# Reading an Antibody Interface on a LytTR Family Transcriptional Regulator

The target is a LytTR family transcriptional regulator from Eubacteriales.

Target, numbered along the chain shown: MQLSALNGNKNDTLINVDFDEIIYFETSTIIHKVILHCKNRQVEFYSKMKDVENMIDERFCRCHNSFLINKDKIKEIDKKNRIVYMINGEECLVSTRGIKKLLNSEKEI

Starting antibody, each chain numbered sequentially: VH: EVQLVESGGGLVQPGGSLRLSCVASGFTFSKYIMNWVRQAPGKGLEWLSYIYRSGDFIYYADSVKGRFTISRDNAKNSMYLQMNSLRAEDTAVYYCVRLTYILLDDDSALVMDSWGQGTLVTVSS VL: DIVMTQSPLSLPVTPGEPASISCRSSQSLVNEGLNKLDWYLQKPGQSPQLLIYLVSYRASGVPDRFSGSGSGTDFTLKISRVEAEDVGVYYCMQHLNGFTFGQGTRLEIK

Predicted starting complex, target first:
């Protein structure tokens, strides 16, 4: 399955990204922009995080208001500091509620 | 200890160019969004530019767009501001500023938590 | 563009008395239930420092005599009992879309 997005920093160039390439999404400091993180590229596009949630599937988790992560790309969860380490070496914030969601998913596996 | 040290300020004529530097220490520079903010003598604060931690996403205030260029070198823990076509109204103290998250459980606040001492740029005939 | 307007621009205060600073935005600062407004203090001869974030949260080391309130377009910073060390210029800042400072309010002892 793919996400299609307009790159807001390159005159709305269309991009297509397989869900398997996506590591996580992060809210931008610019309103109504989201940053898509893949292994070797980052793209900022016009969207609300809530709308992104409607475009993806159950492999993704809104673990924090600013982060939507691909659960298949988690390396490690630090419960005490509320950080999720992704396989690309980057860090995502996770809420107390987000930790509960992620740990319940791990138990089902 | 977080430290941000600006340099490169000075006296320049209108239409001239100047390059500011900010050297960071006491934190992992490549994990943080950085900004330039200026303050004209006796005046208020004006945000100028933002650069994402990777350097890939850059924004400018309208007052400097097309004249100023922000960049960073994460290997050198440094951020830069290239200022071209300088005008008298660009006379100000220029601050290097770090953005960070303050964690509020489900939310985070993105704040300007660390400011350098500033470097003075004077644009005068 | 979001315009931030502070009042008053100059605020002389007798020590021990309260102070109140108003900040208004040209549009609502709410995003996903949060008002994207912070307050900064610049003491004489110093760089600005974070004072209050997200309307009402005090930054580390900020005394509890400082409080913030408001929502949408109207925000207030209050100092319950002004001390000499509170002298400086107070700036509100929106971070809903980019970053915009208010003009500043100069607090001084009269």
């Amino acid at each position: 399955m793919q996400l299609s997005a307009l790159n807001g920093n390159k005159n709305d160039t269309l991009i297509n990204v397989d869900f398997d390439e996506i590591i996580y999404f992060e809210t931008s400091t610019i309103i109504h922009k989201v940053i898509l993180h893949c292994k070797n590229r980052q793209v900022e596009f016009y969207s609300k995080m809530k709308d992104v949630e409607n475009m993806i599937d159950e492999r993704f988790c809104r673990c924090h208001n600013s982060f939507l992560i691909n659960k298949d790309k988690i390396k490690e969860i630090d419960k005490k500091n509320r950080i999720v380490y992704m396989i690309n070496g980057e860090e995502c914030l996770v809420s107390t509620r987000g930790i509960k969601k992620l740990l319940n998913s791990e138990k089902e596996i | 200890e977080v430290q941000l040290v600006e340099s490169g300020g000075g006296l320049v004529q209108p239409g001239g160019s100047l390059r500011l530097s900010c050297v960071a220490s006491g934190f992992t520079f490549s994990k943080y969004i950085m900004n330039w903010v200026r303050q004209a003598p006796g005046k208020g604060l004006e945000w100028l530019s933002y650069i994402y931690r990777s350097g890939d996403f850059i924004y400018y205030a309208d007052s400097v767009k097309g004249r100023f260029t922000i960049s960073r070198d994460n290997a050198k823990n440094s951020m830069y501001l290239q200022m071209n076509s300088l005008r008298a109204e660009d006379t100000a103290v220029y601050y290097c500023v770090r953005l960070t998250y303050i964690l509020l459980d489900d939310d985070s606040a993105l704040v300007m938590d660390s400011w350098g001492q500033g470097t003075l740029v004077t644009v005068s005939s | 563009d979001i315009v931030m307007t502070q009042s008053p621009l100059s605020l002389p205060v007798t020590p021990g008395e309260p102070a109140s600073i108003s900040c208004r935005s040209s549009q609502s600062l709410v995003n996903e239930g949060l008002n994207k407004l912070d307050w900064y203090l610049q003491k004489p001869g110093q760089s600005p420092q974070l004072l209050i974030y997200l309307v009402s949260y005090r930054a580390s080391g900020v005394p509890d005599r400082f409080s913030g309130s408001g929502s949408g377009t109207d925000f207030t910073l209050k100092i319950s009992r002004v001390e000499a060390e509170d002298v400086g210029v107070y700036y509100c800042m929106q971070h809903l879309n980019g970053f915009t400072f208010g003009q500043g309010t100069r607090l001084e002892i009269k």

Every structure and every binding effect described here is computed, not measured.

## CDR-H2 and CDR-H3 across the target's strands

The first mutant is heavy-chain F57H/S108Q with light-chain N97L. The prediction flags its affinity as far down, so the starting antibody remains the best design so far. Heavy-chain F57 packs on the target's I35, Q42, V43 and E44; H57 loses V43. Q108 gains an H-bond to the target's S66, and light-chain L97 packs on I30 instead of I31. Heavy-chain Y52 also loses its H-bonds to E26 and H37. Histidine is smaller and more polar than phenylalanine, which may suit this partly greasy patch less well, but three mutations share the result.

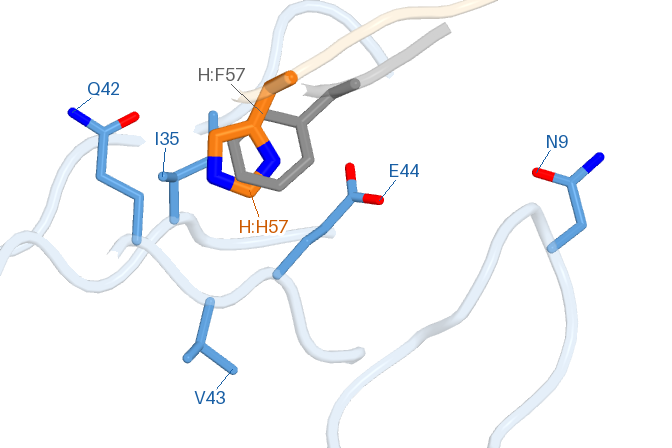
Heavy-chain F57H beside the target's N9, I35, Q42, V43 and E44, with the old side chain gray, the new one orange and the target blue. These views use one predicted model apiece and draw its polar contacts as dashes; the discussion ignores those that don't recur across predictions.

Next comes heavy-chain D106E/L110Y. This variant is predicted to keep its affinity about where it was, and it is not carried forward. E106 keeps the H-bonds that D106 makes to the target's N65 and S95, but not the salt bridge with R97. Y110 packs on T29, just as L110 does. Glutamate has the same charge as aspartate, which may be why the swap is tolerated.

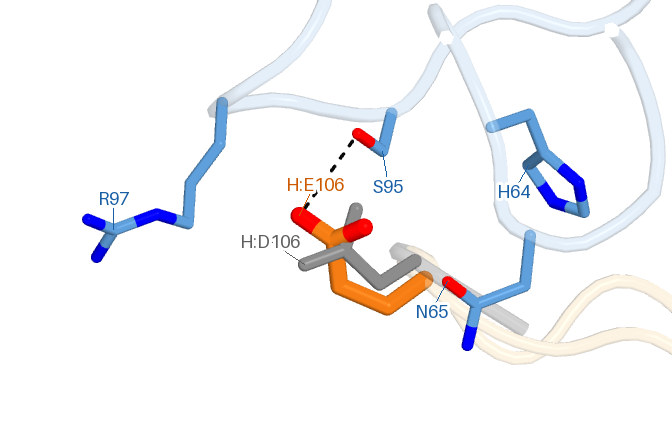
Heavy-chain D106E beside the target's H64, N65, S95 and R97.

The third mutant is heavy-chain Y52I/Y101F/S108N. For engagement of the target, the predicted outcome is a large loss, and the best design so far stands. Before the change, Y52 H-bonds to the target's E26 and H37 and packs on I35, while Y101 packs on L93. Afterward the model cannot place the antibody with confidence, so there are no new contacts to interpret and the cause stays open.

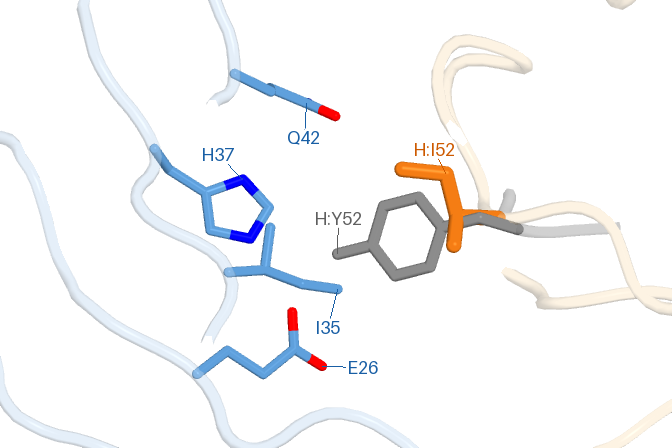
Heavy-chain Y52I beside the target's E26, I35, H37 and Q42.

## CDR-H1 at E91, and CDR-H2 beside it

Heavy-chain K31N/Y52F changes two neighboring loops. It is likely a setback by prediction, and neither mutation is kept. K31 forms a salt bridge with the target's E91; N31 merely sits near it. F52 still packs on I35 but gives up the H-bonds to E26 and H37. Asparagine has no charge to pair with E91, a plausible part of the loss, though the two mutations cannot be separated.

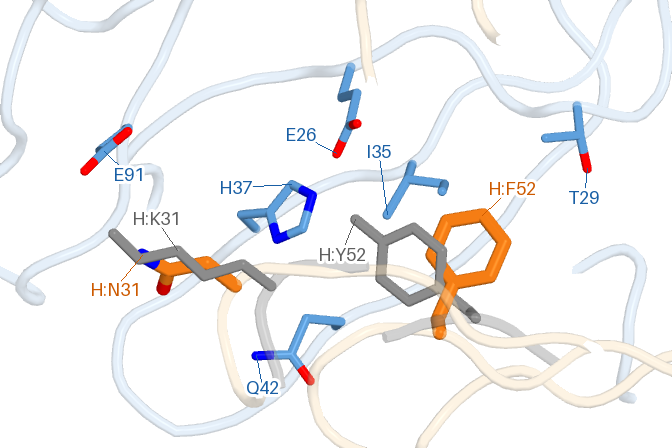
Heavy-chain Y52F and K31N beside the target's E26, T29, I35, H37, Q42 and E91.

Now heavy-chain D56Q/D106E. The affinity flag is up in the prediction, and both mutations enter the best design so far. D56 only comes near the target's Q42, whereas the Q56 side chain H-bonds to Q42's backbone. The E106 side chain H-bonds to the backbone of R97 and packs on that residue, in place of D106's contacts with N65 and S95. D105 trades its salt bridge with R82 for backbone pairing with T96. Glutamine's extra length may help it reach Q42, but the gain belongs to the pair.

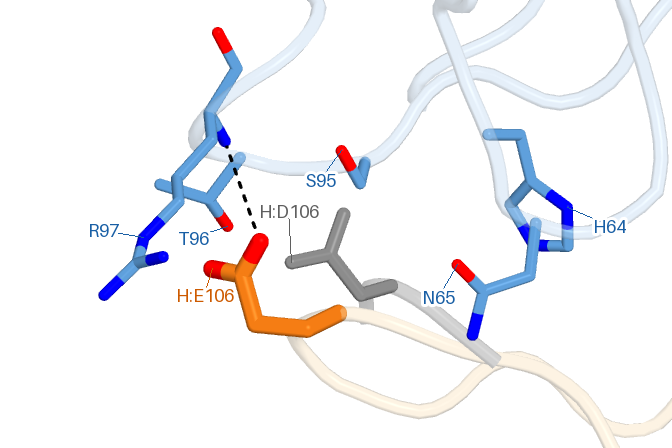
Heavy-chain D106E beside the target's H64, N65, S95, T96 and R97.

The next mutant is heavy-chain S54N/F57I with light-chain G98L. This variant is predicted to lose affinity, and nothing is carried forward. N54 keeps the H-bond to the target's Q42. I57 holds on to I35 and E44 but drops N9, Q42 and V43. Light-chain L98 keeps its backbone pairing with T29 and adds packing on I30. Isoleucine is smaller than phenylalanine and not aromatic, so reduced coverage at position 57 is a reasonable suspect, not a proven one.

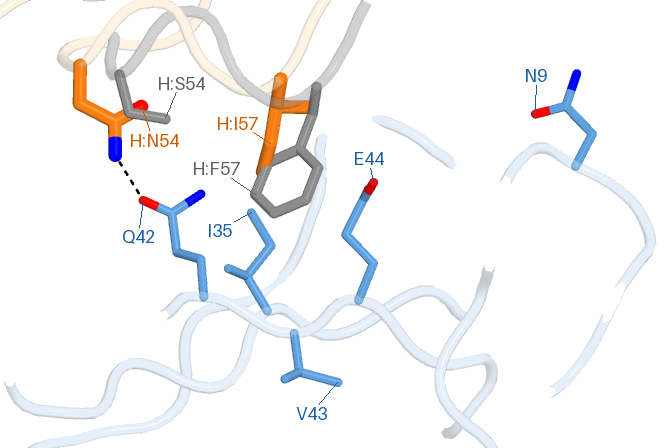
Heavy-chain F57I and S54N beside the target's N9, I35, Q42, V43 and E44.

Then heavy-chain Y50R/E106D/S108H with light-chain F99Y. The outcome for target engagement is a large loss, as predicted, and the best design so far is unchanged. R50 still H-bonds to and packs on the target's T29. D106 loses both contacts with R97, H108 gains packing on H64 and L93, and light-chain Y99 no longer packs on T29. D105 also loses its backbone pairing with T96. With four mutations together, the contacts cannot say which one matters most.

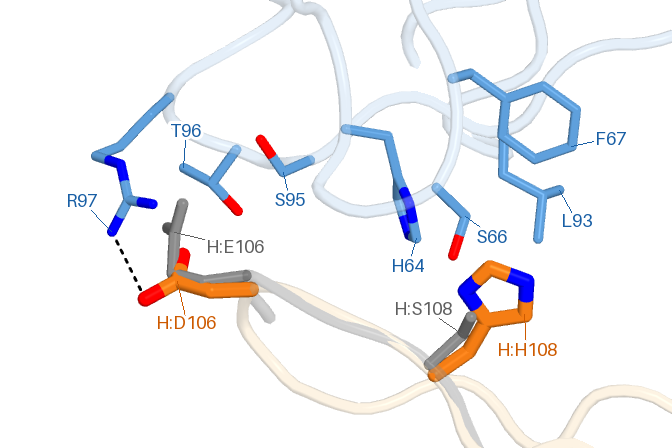
Heavy-chain E106D and S108H beside the target's H64, S66, F67, L93, S95, T96 and R97.

## The light chain along T29, I30 and I31

Heavy-chain T100S/L104A comes with light-chain V55A/G98L. Together they are likely an improvement, according to the prediction, and all four are carried forward. Positions 100 and light-chain 55 touch nothing on the target before or after. A104 loses a backbone H-bond to R82, while D105 regains its salt bridge with that arginine. Light-chain L98 keeps the backbone pairing with T29 and adds packing on I30. A greasy leucine plausibly suits an isoleucine, yet the same mutation also appears in a losing mutant, so it earns no sole credit.

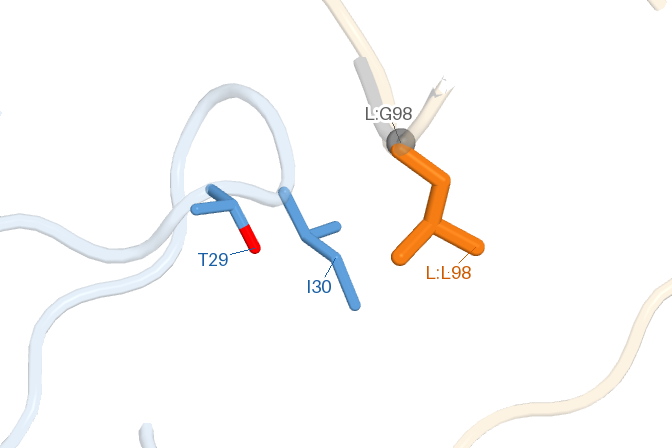
Light-chain G98L beside the target's T29 and I30.

The next mutant is heavy-chain L103P with light-chain L96R/N97S/F99L. Its affinity flag is down in the prediction, and the best design so far stays put. P103 loses L103's packing on the target's L93. R96 still packs on I31 but loses its backbone pairing there; S97 merely sits near I31, and L99 leaves T29. Arginine brings charge to a greasy neighbor, which may hurt, but contacts fade at all four positions.

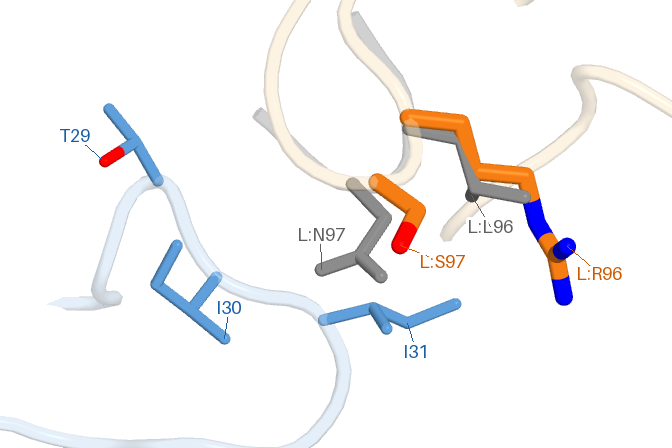
Light-chain L96R and N97S beside the target's T29, I30 and I31.

## CDR-H1 and CDR-H2, from E91 to K33

Heavy-chain K31P/L110F is next. The variant is predicted to lose a great deal of affinity, so neither mutation is kept. P31 has no contact with the target, and the salt bridge with E91 is gone. F110 does pack on T29, where L110 only comes close. Proline has no charge to offer E91, so the added aromatic contact may be poor compensation.

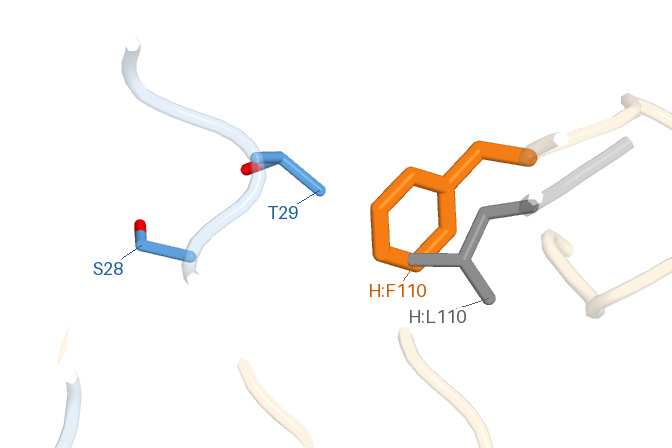
Heavy-chain L110F beside the target's S28 and T29.

Heavy-chain Y52S/Q56E follows. For engagement of the target, the predicted outcome is essentially no change, and the pair is not adopted. S52 loses every contact Y52 has with the target's E26, I35 and H37. E56 loses the H-bond to the backbone of Q42. R53 also lets go of Y24 and E90. So many losses would suggest a weaker mutant, and the contacts do not explain why it holds level.

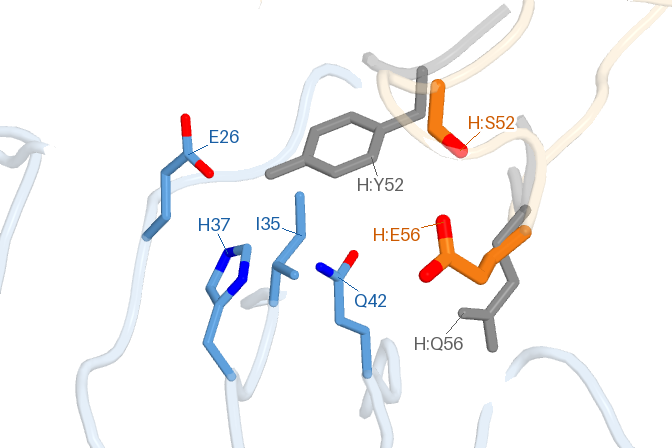
Heavy-chain Y52S and Q56E beside the target's E26, I35, H37 and Q42.

Now heavy-chain Y50R/Y59F/L110I with light-chain F99M. This is likely a severe setback, on the model's account, and the best design so far remains. R50 packs on the target's T29 and gains an H-bond to it. F59 still packs on I30 but loses the H-bonds Y59 makes to K33 and E44. I110 changes little, and M99 drops T29. Phenylalanine lacks tyrosine's hydroxyl, which fits the lost H-bonds, though the other mutations may contribute.

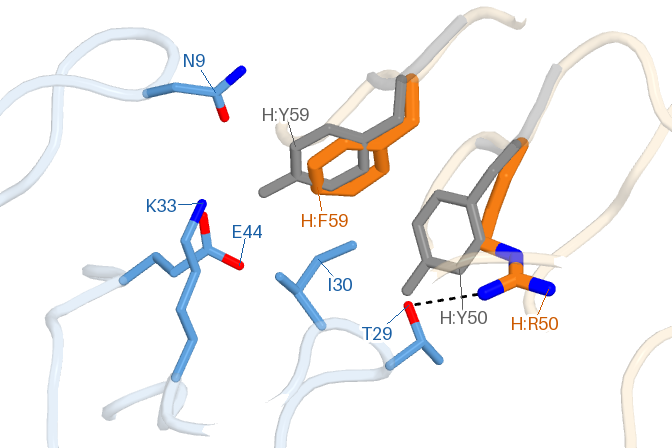
Heavy-chain Y59F and Y50R beside the target's N9, T29, I30, K33 and E44.

Heavy-chain K31R/Y59W tests both ends of this region. The predicted affinity flag is down, and neither mutation is carried forward. R31 keeps the salt bridge with the target's E91. W59 keeps packing on I30 but loses the H-bonds to K33 and E44. Since the charge pair survives, the lost polar contacts at 59 are the likelier problem, though this mutant does not isolate them.

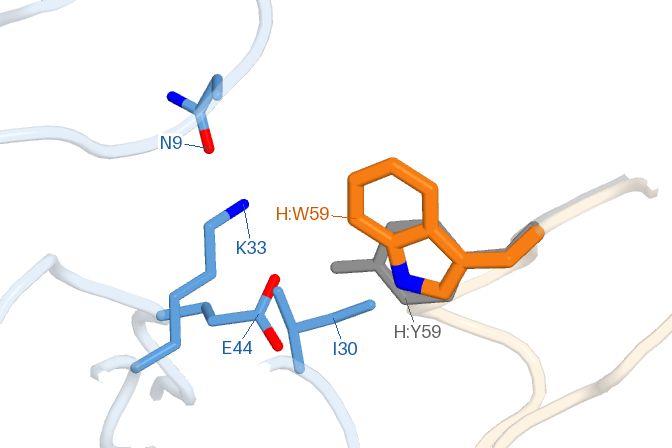
Heavy-chain Y59W beside the target's N9, I30, K33 and E44.

## CDR-H3 at R82 and T96, and the loops around it

Next is heavy-chain D105A with light-chain L98G. The variant is predicted to keep roughly the same affinity, and it is not adopted. A105 loses the salt bridge with the target's R82 and the side-chain H-bonds to T96, keeping only a backbone H-bond to T96. G98 keeps its backbone pairing with T29 but no longer packs on I30. The contacts do not show what offsets these losses.

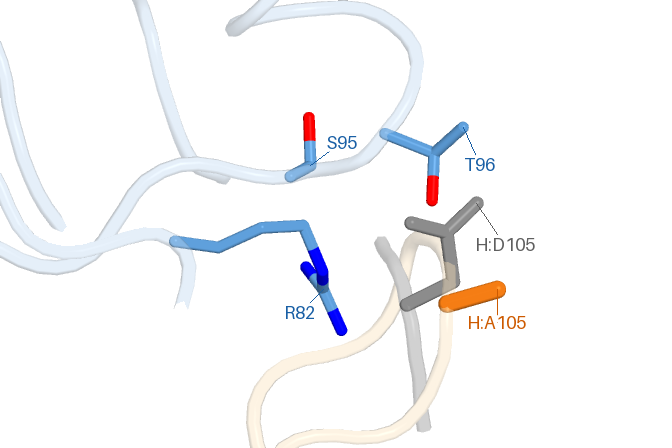
Heavy-chain D105A beside the target's R82, S95 and T96.

Heavy-chain Y52S/S54N comes with light-chain Y57N. The predicted outcome for target engagement is an improvement, and all three mutations join the best design so far. S52 again touches nothing, and N54 only sits near the target's Q42, without S54's H-bond. Light-chain position 57 has no contact before or after. E106 does gain an H-bond to the backbone of N65 and packs there. Even so, the contacts lost outnumber those gained, and they do not account for the result.

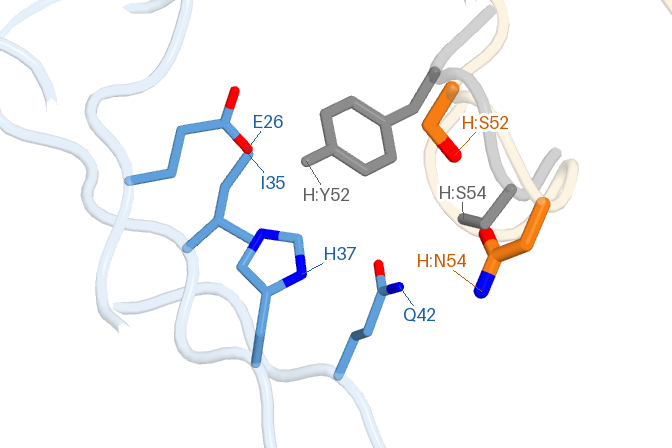
Heavy-chain Y52S and S54N beside the target's E26, I35, H37 and Q42.

Light-chain L96F/N97A returns to CDR-L3. It is likely a large setback, the prediction says, and the best design so far holds. F96 still packs on the target's I31 but loses the backbone pairing, and A97 loses its contact with I31. Nearby, L98 loses its backbone pairing with T29, F99 its packing there, and E32 its salt bridge with R62. The bulkier phenylalanine may disturb the loop, but N97A changes alongside it.

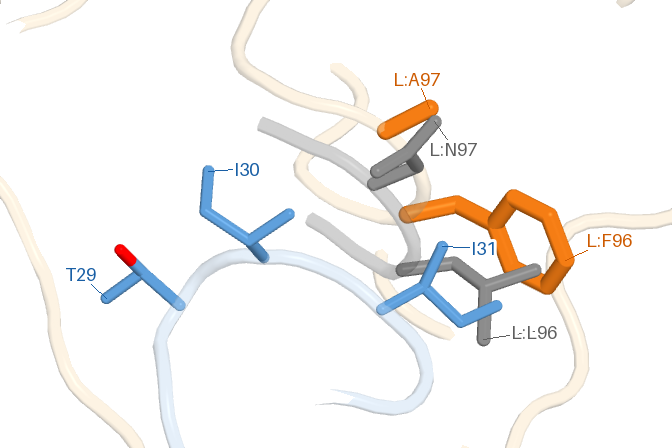
Light-chain L96F and N97A beside the target's T29, I30 and I31.

Heavy-chain Y59K/L99P is joined by light-chain L96D/F99Y. The affinity flag is far down in the prediction, and none of the four is kept. K59 packs on the target's I30 but loses the H-bonds to K33 and E44, and its positive charge sits close to K33's. P99 touches nothing, as L99 did. D96 and Y99 keep their contacts. Repulsion between the two lysines is a reasonable suspect.

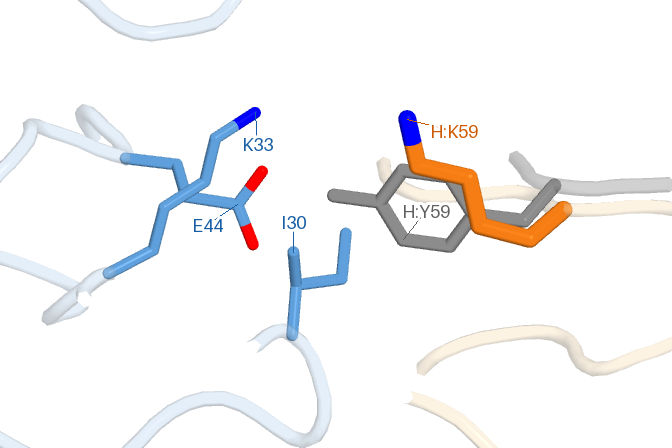
Heavy-chain Y59K beside the target's I30, K33 and E44.

The overall best is therefore the mutant that brought in heavy-chain Y52S/S54N and light-chain Y57N, on top of the earlier gains. It is predicted to bind far better than the start.

Final antibody, heavy and light chains: VH: EVQLVESGGGLVQPGGSLRLSCVASGFTFSKYIMNWVRQAPGKGLEWLSYISRNGQFIYYADSVKGRFTISRDNAKNSMYLQMNSLRAEDTAVYYCVRLSYILADEDSALVMDSWGQGTLVTVSS VL: DIVMTQSPLSLPVTPGEPASISCRSSQSLVNEGLNKLDWYLQKPGQSPQLLIYLASNRASGVPDRFSGSGSGTDFTLKISRVEAEDVGVYYCMQHLNLFTFGQGTRLEIK

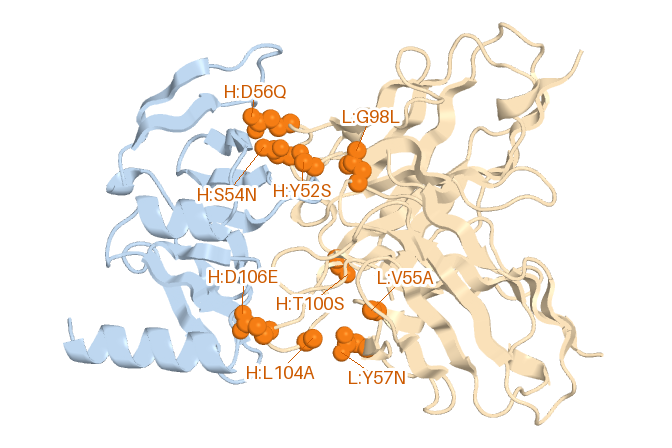
The whole final complex, with the target pale blue, the binder pale orange and the side chains that differ from the start as orange spheres.

## What this target wants from a binder

The predictions favor a positive charge at heavy-chain 31, facing the target's E91; asparagine and proline there both appear in losing mutants. At heavy-chain 59 they favor tyrosine, which packs on I30 and H-bonds to K33 and E44. Phenylalanine, tryptophan and lysine all lose those H-bonds, always in losing company. Heavy-chain 57 favors a large aromatic, since histidine and isoleucine both come with losses.

In CDR-H3, an acid at 106 suits the stretch from N65 to R97, and glutamate is in the final design. D105 pairs with R82, yet alanine there is tolerated alongside L98G. Heavy-chain 52 need not be a large contact residue: serine appears in a level mutant and a winning one.

On the light chain, L96, N97 and F99 line T29 and I31, and every mutant that changes them is predicted to lose. The changes always come in groups, so the safest reading is to leave that stretch alone. Position 98 is more forgiving, accepting leucine or glycine.

What to avoid, then, is positive charge near K33, loss of charge opposite E91, and broad changes to CDR-L3. Counting contacts is not enough either, because some mutants here lose several and still hold level or improve.